The target is the DUF7282 domain-containing protein from Zhengella mangrovi.

Target sequence: MMKMIASAAAITLLSAVPALAQGEANYTPSIDVANAKVEGNRITGVGVQINRTGYLVVHNDGAGAAPNSIGNIRIDPGETMDLSIDLTGDIGANPVLMLHYETNDNTTYDFGPGSTDVDTPVMNGDKPVVVPLKTGM

Starting minibinder: QNPIIPKEELERFLKHLLIELEGMIDVRSPEAALKVVRSMRAYMKSFKEAFKEEEDSEEYVEMVEEFLRILERIERELEEELRREQAQ

Predicted structure:
């Protein structure tokens, strides 16, 4: 019955009858770097989950430290796998990935004097969703 | 032409920035965390100077100055932690 949902291409396997629609409605925000790689001026292979439109943001420990960044990409609600992010600066020895919500319904990650855009850190419990990326350095 | 952001939005921005900073410090060594705090202090000093150019900005400047004092305290704590680690 429910195990035979053939058109569940976005969701590969389901085991419980009423869980299909509920599973997509409540994504706990997270960043998965198990398959992530730094390839030249890009990070590839990043997995994310988010429950509202937001951004995956790359920080280093220098000029790209918060509130600045060295890369970001807009992400839609749900699960996204194998995500790539172009870098606009040197990744450094201590990069981190972070999630932010889009708060002003625009397509840019932006804040400053004269700006009306204010991004909100994505939280898991009382902690922001931040994951270090190992560069082997 | 550009309006000064509402005071409530600056307050929200500064609160969110502290949350982000805490998260970044939690996942980094004291040495790396110190670089982040110093970079953020430099940014916020420039941010404060931008508000000084605006009319009726005294309260905004005071809010940023309070934030800078918090960053200075965090920097001192990280420097002490680094010294303790280097003495080991």
């Amino acid at each position: 019955m429910m195990k035979m949902i053939a058109s569940a291409a976005a969701i590969t396997l389901l085991s419980a009858v009423p869980a299909l629609a509920q599973g997509e409605a409540n994504y706990t925000p997270s960043i998965d770097v198990a398959n992530a790689k730094v390839e030249g001026n890009r990070i590839t292979g990043v997995g994310v989950q988010i429950n509202r439109t937001g951004y995956l943001v790359v920080h280093n420990d220098g000029a790209g430290a918060a509130p600045n960044s060295i890369g970001n990409i807009r992400i839609d609600p749900g699960e996204t796998m194998d995500l790539s992010i172009d870098l606009t600066g040197d990744i450094g020895a201590n990069p981190v990935l972070m999630l932010h919500y889009e708060t002003n319904d625009n397509t840019t990650y932006d804040f400053g004097p004269g700006s009306t855009d204010v991004d909100t850190p994505v939280m898991n419990g009382d902690k922001p969703v931040v994951v270090p990326l190992k560069t082997g350095m | 032409q550009n309006p000064i952001i509402p005071k409530e939005e600056l307050e929200r921005f500064l609160k969110h920035l502290l949350i982000e900073l805490e998260g970044m410090i939690d996942v980094r060594s004291p040495e790396a965390a110190l670089k982040v705090v110093r970079s953020m202090r430099a940014y916020m000093k420039s941010f404060k100077e931008a508000f000084k150019e605006e009319e009726d900005s005294e309260e905004y400047v005071e809010m940023v100055e309070e934030f800078l004092r918090i960053l200075e305290r965090i920097e001192r704590e990280l420097e002490e932690e680094l010294r303790r680690e280097q003495a080991q």

Every structure and every change in binding described here is a prediction, and none has been measured.

What does I19→R/V27→I do to the starting design? It makes a far poorer predicted binder. The binder's I19 originally lies against target M123 and P128, and V27 against target P132, but the variant cannot be placed reliably. A charge on a nonpolar patch or a bulkier residue at 27 could be responsible.

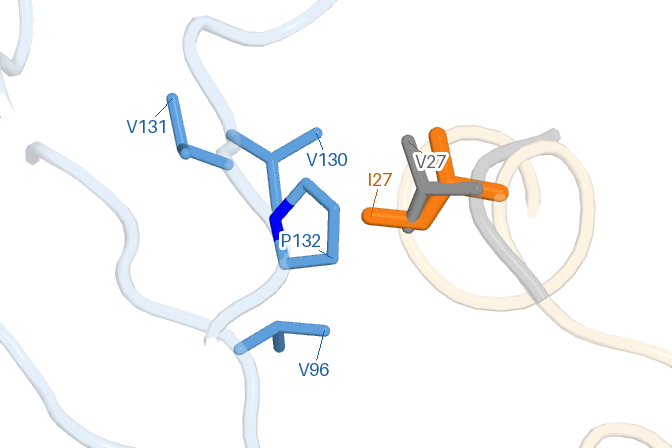
V27→I beside target V96, V130 and P132, with the old side chain gray, the new one orange and target residues blue. The close-ups each come from a single predicted structure, whose polar contacts are dashed; the discussion ignores those that don't recur across predictions.

How does E22→P/G23→A/K35→G fare? By the model, it is much less likely to bind. The mutations remove the side chains that pair with target K127 (E22) and rest on target D61 (K35), and add a methyl where G23 grazes target P128 and V130. Proline may also disrupt the first helix, though no dependable pose emerges to separate these effects.

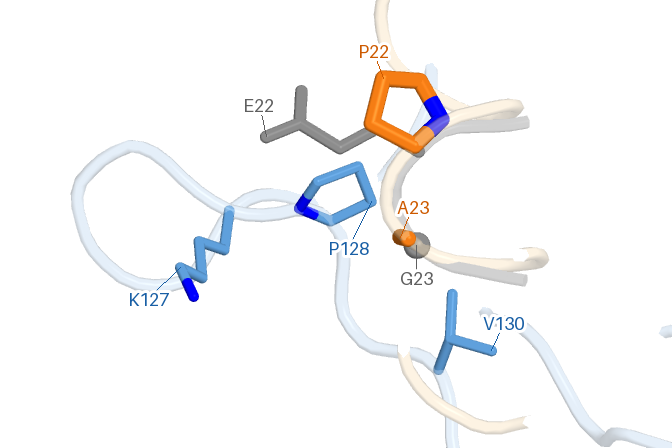
G23→A and E22→P near target K127, P128 and V130.

What about K35→Y alone? The modelled interaction gets weaker, and the binder's position becomes uncertain. Lysine offers a flexible, positive side chain to the target's acidic D61, and a neutral ring probably suits that neighbor less well.

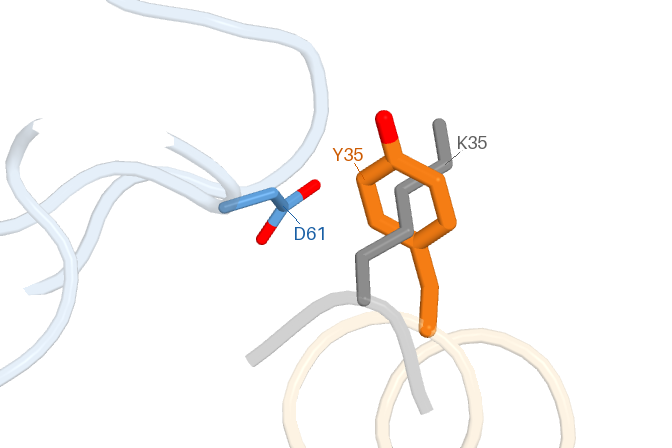
K35→Y next to target D61.

And the pair V27→Y/K35→Y? This is expected to be a much weaker binder, again without a trustworthy pose. The loss exceeds that of K35→Y alone, suggesting that tyrosine is too large for valine's place against target P132.

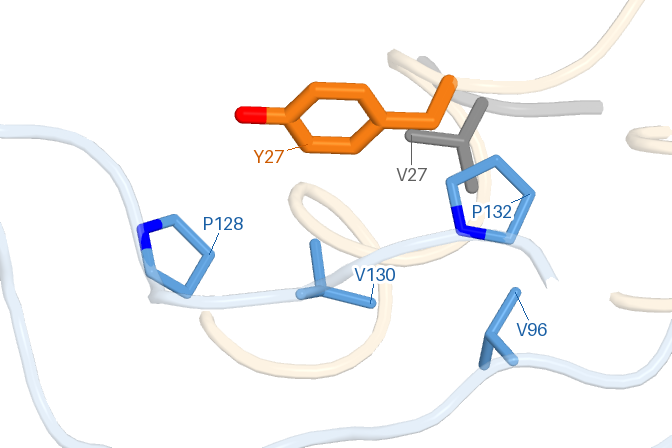
V27→Y among target V96, P128, V130 and P132.

Where does E20→N/Y43→W lead? To a poorer predicted binder. Asparagine keeps glutamate's contacts with target M98 and P121 but loses the hydrogen bond to target H100, perhaps because it is shorter. Tryptophan at 43 stays on target P67 and trades N68 for F111, while the binder's K35 and V36 leave target D61.

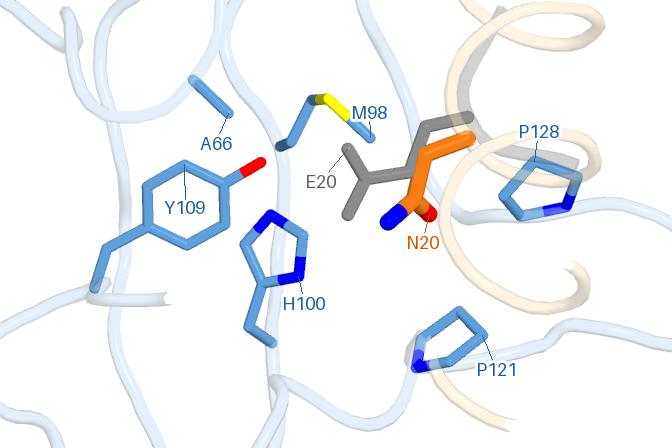
E20→N near target M98, H100 and P121.

What follows from I5→T/E9→D/E20→I? The modelled interaction gets far weaker, with no clear placement. The binder's I5 only brushes the target and E9 has no steady contact, so suspicion falls on position 20, where isoleucine cannot hydrogen-bond to target H100. That mutation is not isolated, however.

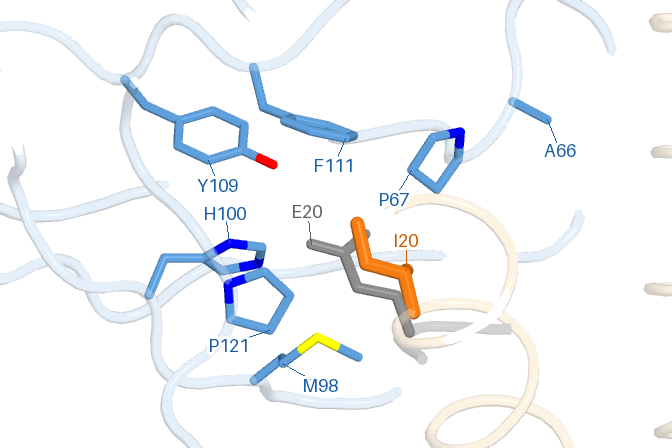
E20→I near target M98, H100, F111 and P121.

How does the model take V27→A/A32→R/K35→E? It finds binding much less likely and settles on no convincing arrangement. Alanine offers less surface to target P132, arginine adds bulk beside target N94, and glutamate could repel target D61. Any of these might contribute.

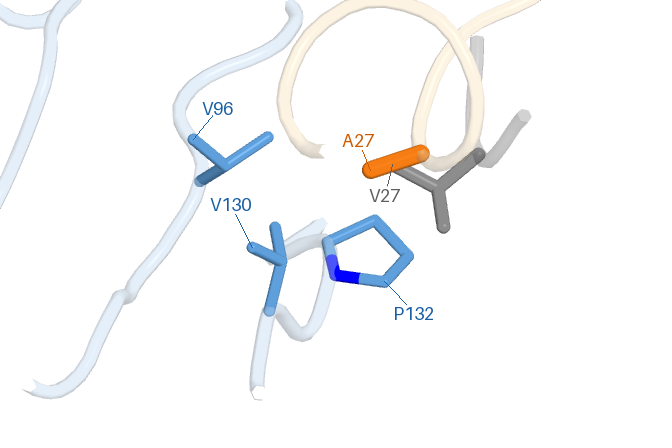
V27→A near target V96, V130 and P132.

What happens with H16→I/K35→R? The variant is a better predicted binder and becomes the best design so far. In the first helix, histidine lay on target T120 and P121; isoleucine keeps P121 and reaches F111, a natural nonpolar partner. In the second, arginine adds a salt bridge to the existing contact with target D61. Both changes look useful, and both are carried forward.

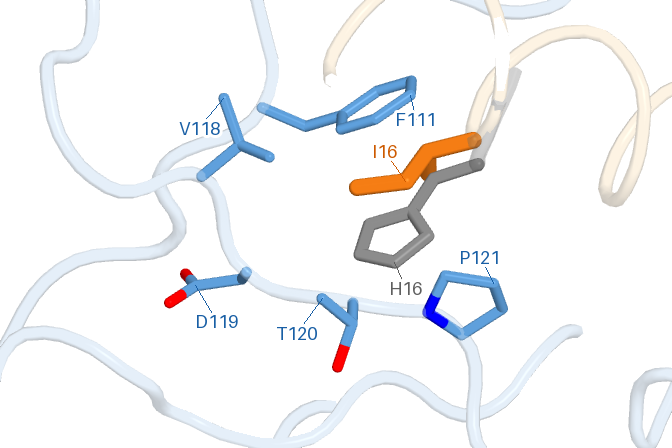
H16→I beside target F111, T120 and P121.

Building on that, what does F13→R/E20→W/A32→P bring? The modelled interaction gets stronger, and all three mutations are kept. The pose shifts as position 13 exchanges packing on target P67 and F111–P113 for a salt bridge with D117 and hydrogen bonds to G114 and T116. Tryptophan at 20 hydrogen-bonds to target H59 instead of H100, and spreads across A66, P67, M98 and F111, a largely nonpolar surface that plausibly suits its broad ring. Proline at 32 retains alanine's contact with target N94.

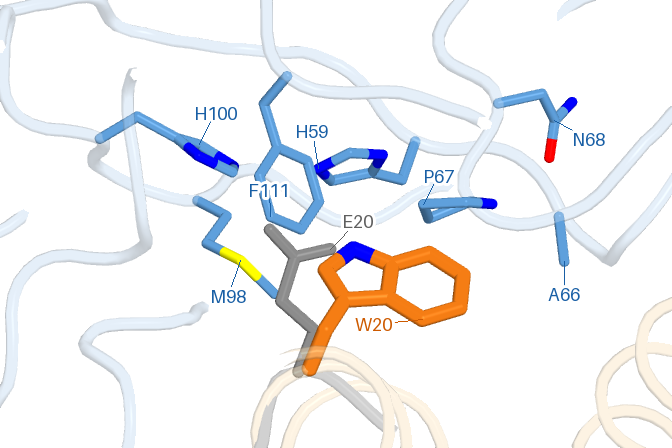
E20→W among target H59, A66, P67, M98 and F111.

Does A33→G/S46→R matter? It does: the variant is more likely to bind, by the model, and is the new best design so far. Neither second-helix position touches the target steadily, before or after. The binder's R28 gains a salt bridge with target D61 while two hydrogen bonds to the target backbone disappear, so the contacts do not clearly explain the gain.

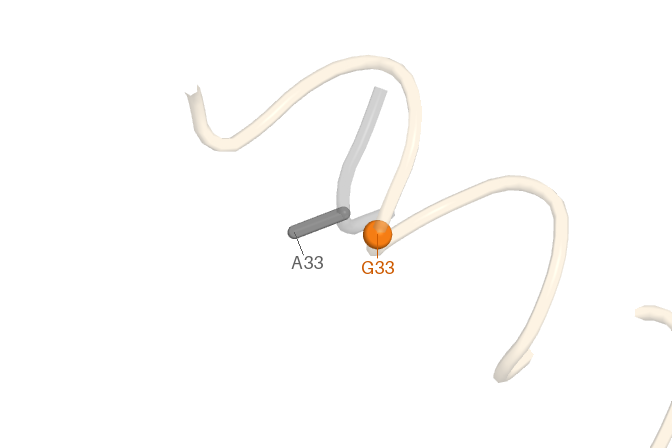
A33→G, with no target residue close enough to draw.

What comes of R35→N/V36→N? A weaker binder is expected. N35 hydrogen-bonds to the backbone of target D61, and N36 rests on target A66, which valine only skimmed. But the salt bridges to D61 from both binder R35 and R28 are gone, and neutral contacts apparently fail to compensate.

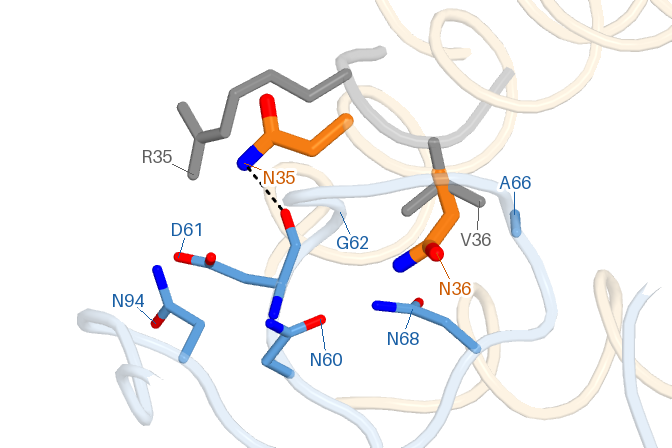
V36→N and R35→N near target D61 and A66.

How about R13→V/E22→R/F47→M? Binding becomes less likely in the model. Valine keeps the backbone hydrogen bond to target T116 but loses the one to G114 and the salt bridge with D117. Reversing the charge at 22 ends its pairing with target K127, and binder D26 lets go of that lysine too. Position 47 has no steady contact either way, so the broken charge pairs are the likelier cause.

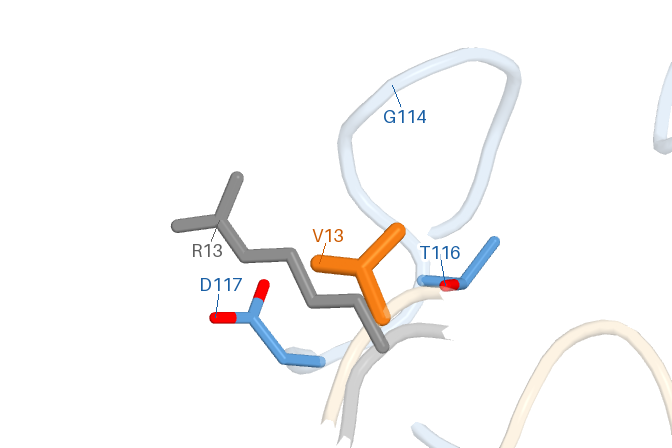
R13→V beside target G114, T116 and D117.

What does R28→M do, in the loop after the first helix? It gives a better predicted binder and is carried forward. Arginine's salt bridge with target D61 and hydrogen bond to N94 give way to methionine packing on N60, D61 and V96. Nearby, binder M24 gains target N60 and M98, and V27 gains target V96. Closer packing seems to be worth more here than the polar bonds, and R35 remains to pair with D61.

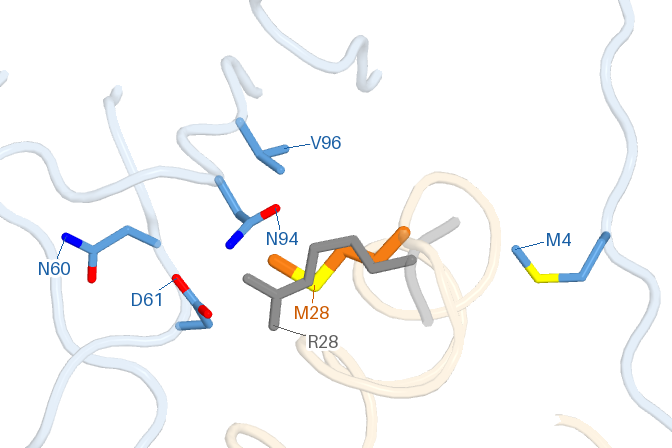
R28→M among target N60, D61, N94 and V96.

What is the effect of I25→W/D26→P/L78→T? The modelled interaction weakens. Positions 25 and 78 had no steady contact; in a shifted pose, W25 meets target M4 and T78 just brushes it. Proline loses aspartate's salt bridge with target K127 and may distort the helix. Two new backbone hydrogen bonds to target N94 evidently do not make up the difference.

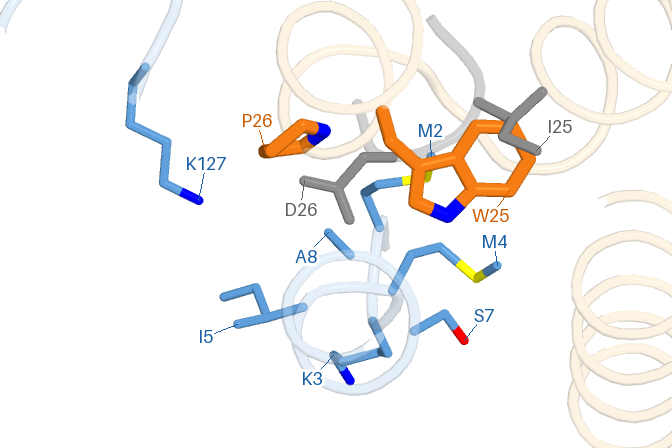
I25→W and D26→P with target M4 and K127.

Does A50→S/E55→P change anything? Predicted binding stays about the same, and the mutations are not kept. Neither the second-helix position nor the loop position contacts the target steadily in either form, which fits the result.

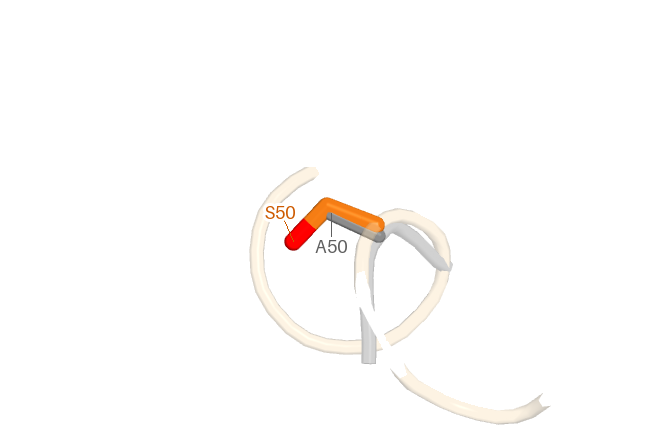
A50→S, with no target residue within drawing range.

And A42→D/F67→L/E80→R? The modelled interaction is essentially unchanged, so the best design so far stands. These positions in the second and third helices have no lasting target contact before or after, which may be why even charge changes are tolerated.

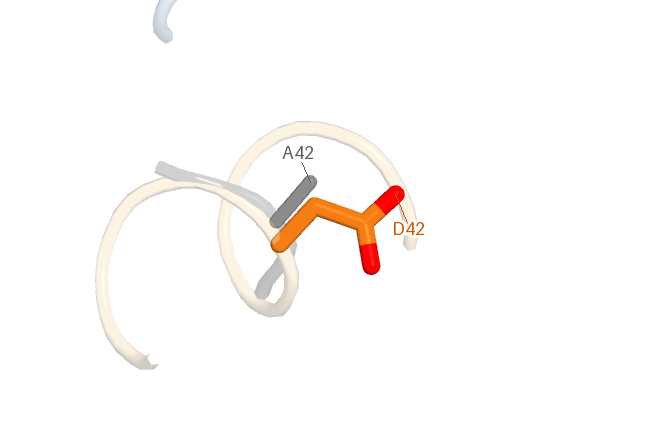
A42→D, with no target residue near enough to show.

What results from M28→R/Y43→L/I74→M? A far poorer predicted binder. Arginine restores its polar bonds to target D61 and N94, but the packing gained by binder M24 and V27 disappears. Leucine at 43 loses tyrosine's contacts with target A65 and P113, while position 74 stays off the interface. The drop is larger than the earlier gain from R28→M, hinting that the other mutations, most plausibly Y43→L, also cost something.

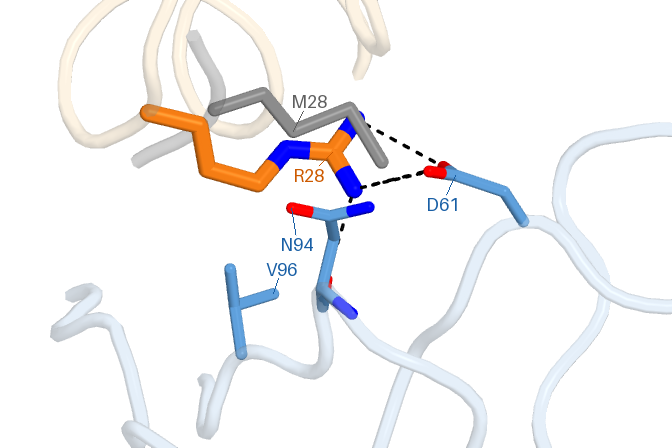
M28→R near target D61, N94 and V96, with the old binder laid onto the new pose.

The best design overall carries F13→R/H16→I/E20→W/R28→M/A32→P/A33→G/K35→R/S46→R. It is expected to be a much stronger binder than the start, and its interface is modelled with confidence.

Final sequence: QNPIIPKEELERRLKILLIWLEGMIDVMSPEPGLRVVRSMRAYMKRFKEAFKEEEDSEEYVEMVEEFLRILERIERELEEELRREQAQ

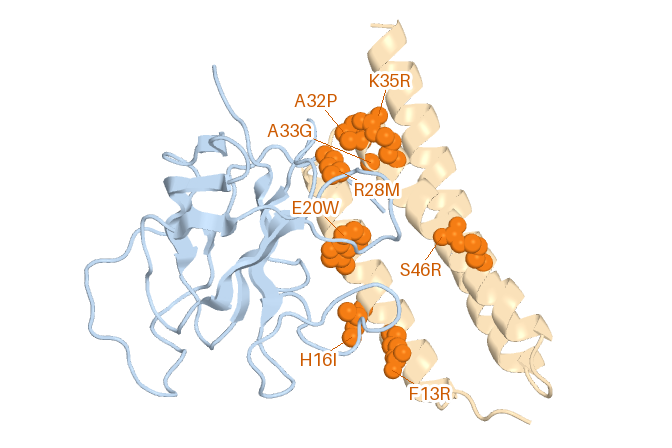
The final complex, with the target pale blue, the binder pale orange and side chains that differ from the start as orange spheres.

So what does this target want? The predictions favor a largely nonpolar face on the binder's first helix and the loop after it: I16 on target F111, I19 on M123 and P128, W20 across H59, P67 and M98, and M24, a compact V27 and M28 around V96. In the second helix, the ring of Y43 adds contact with target A65 and P113. Around this core they favor complementary charges, with arginines at binder positions 13 and 35 for target D117 and D61, and an acidic D26 for target K127.

The predictions disfavor tyrosine at 27 or 35, and arginine in place of M28. Variants that remove the charge pairs, put proline at 22 or 26, or put asparagine or isoleucine at 20 also fare worse, though those mutations always come with others and their individual effects remain uncertain.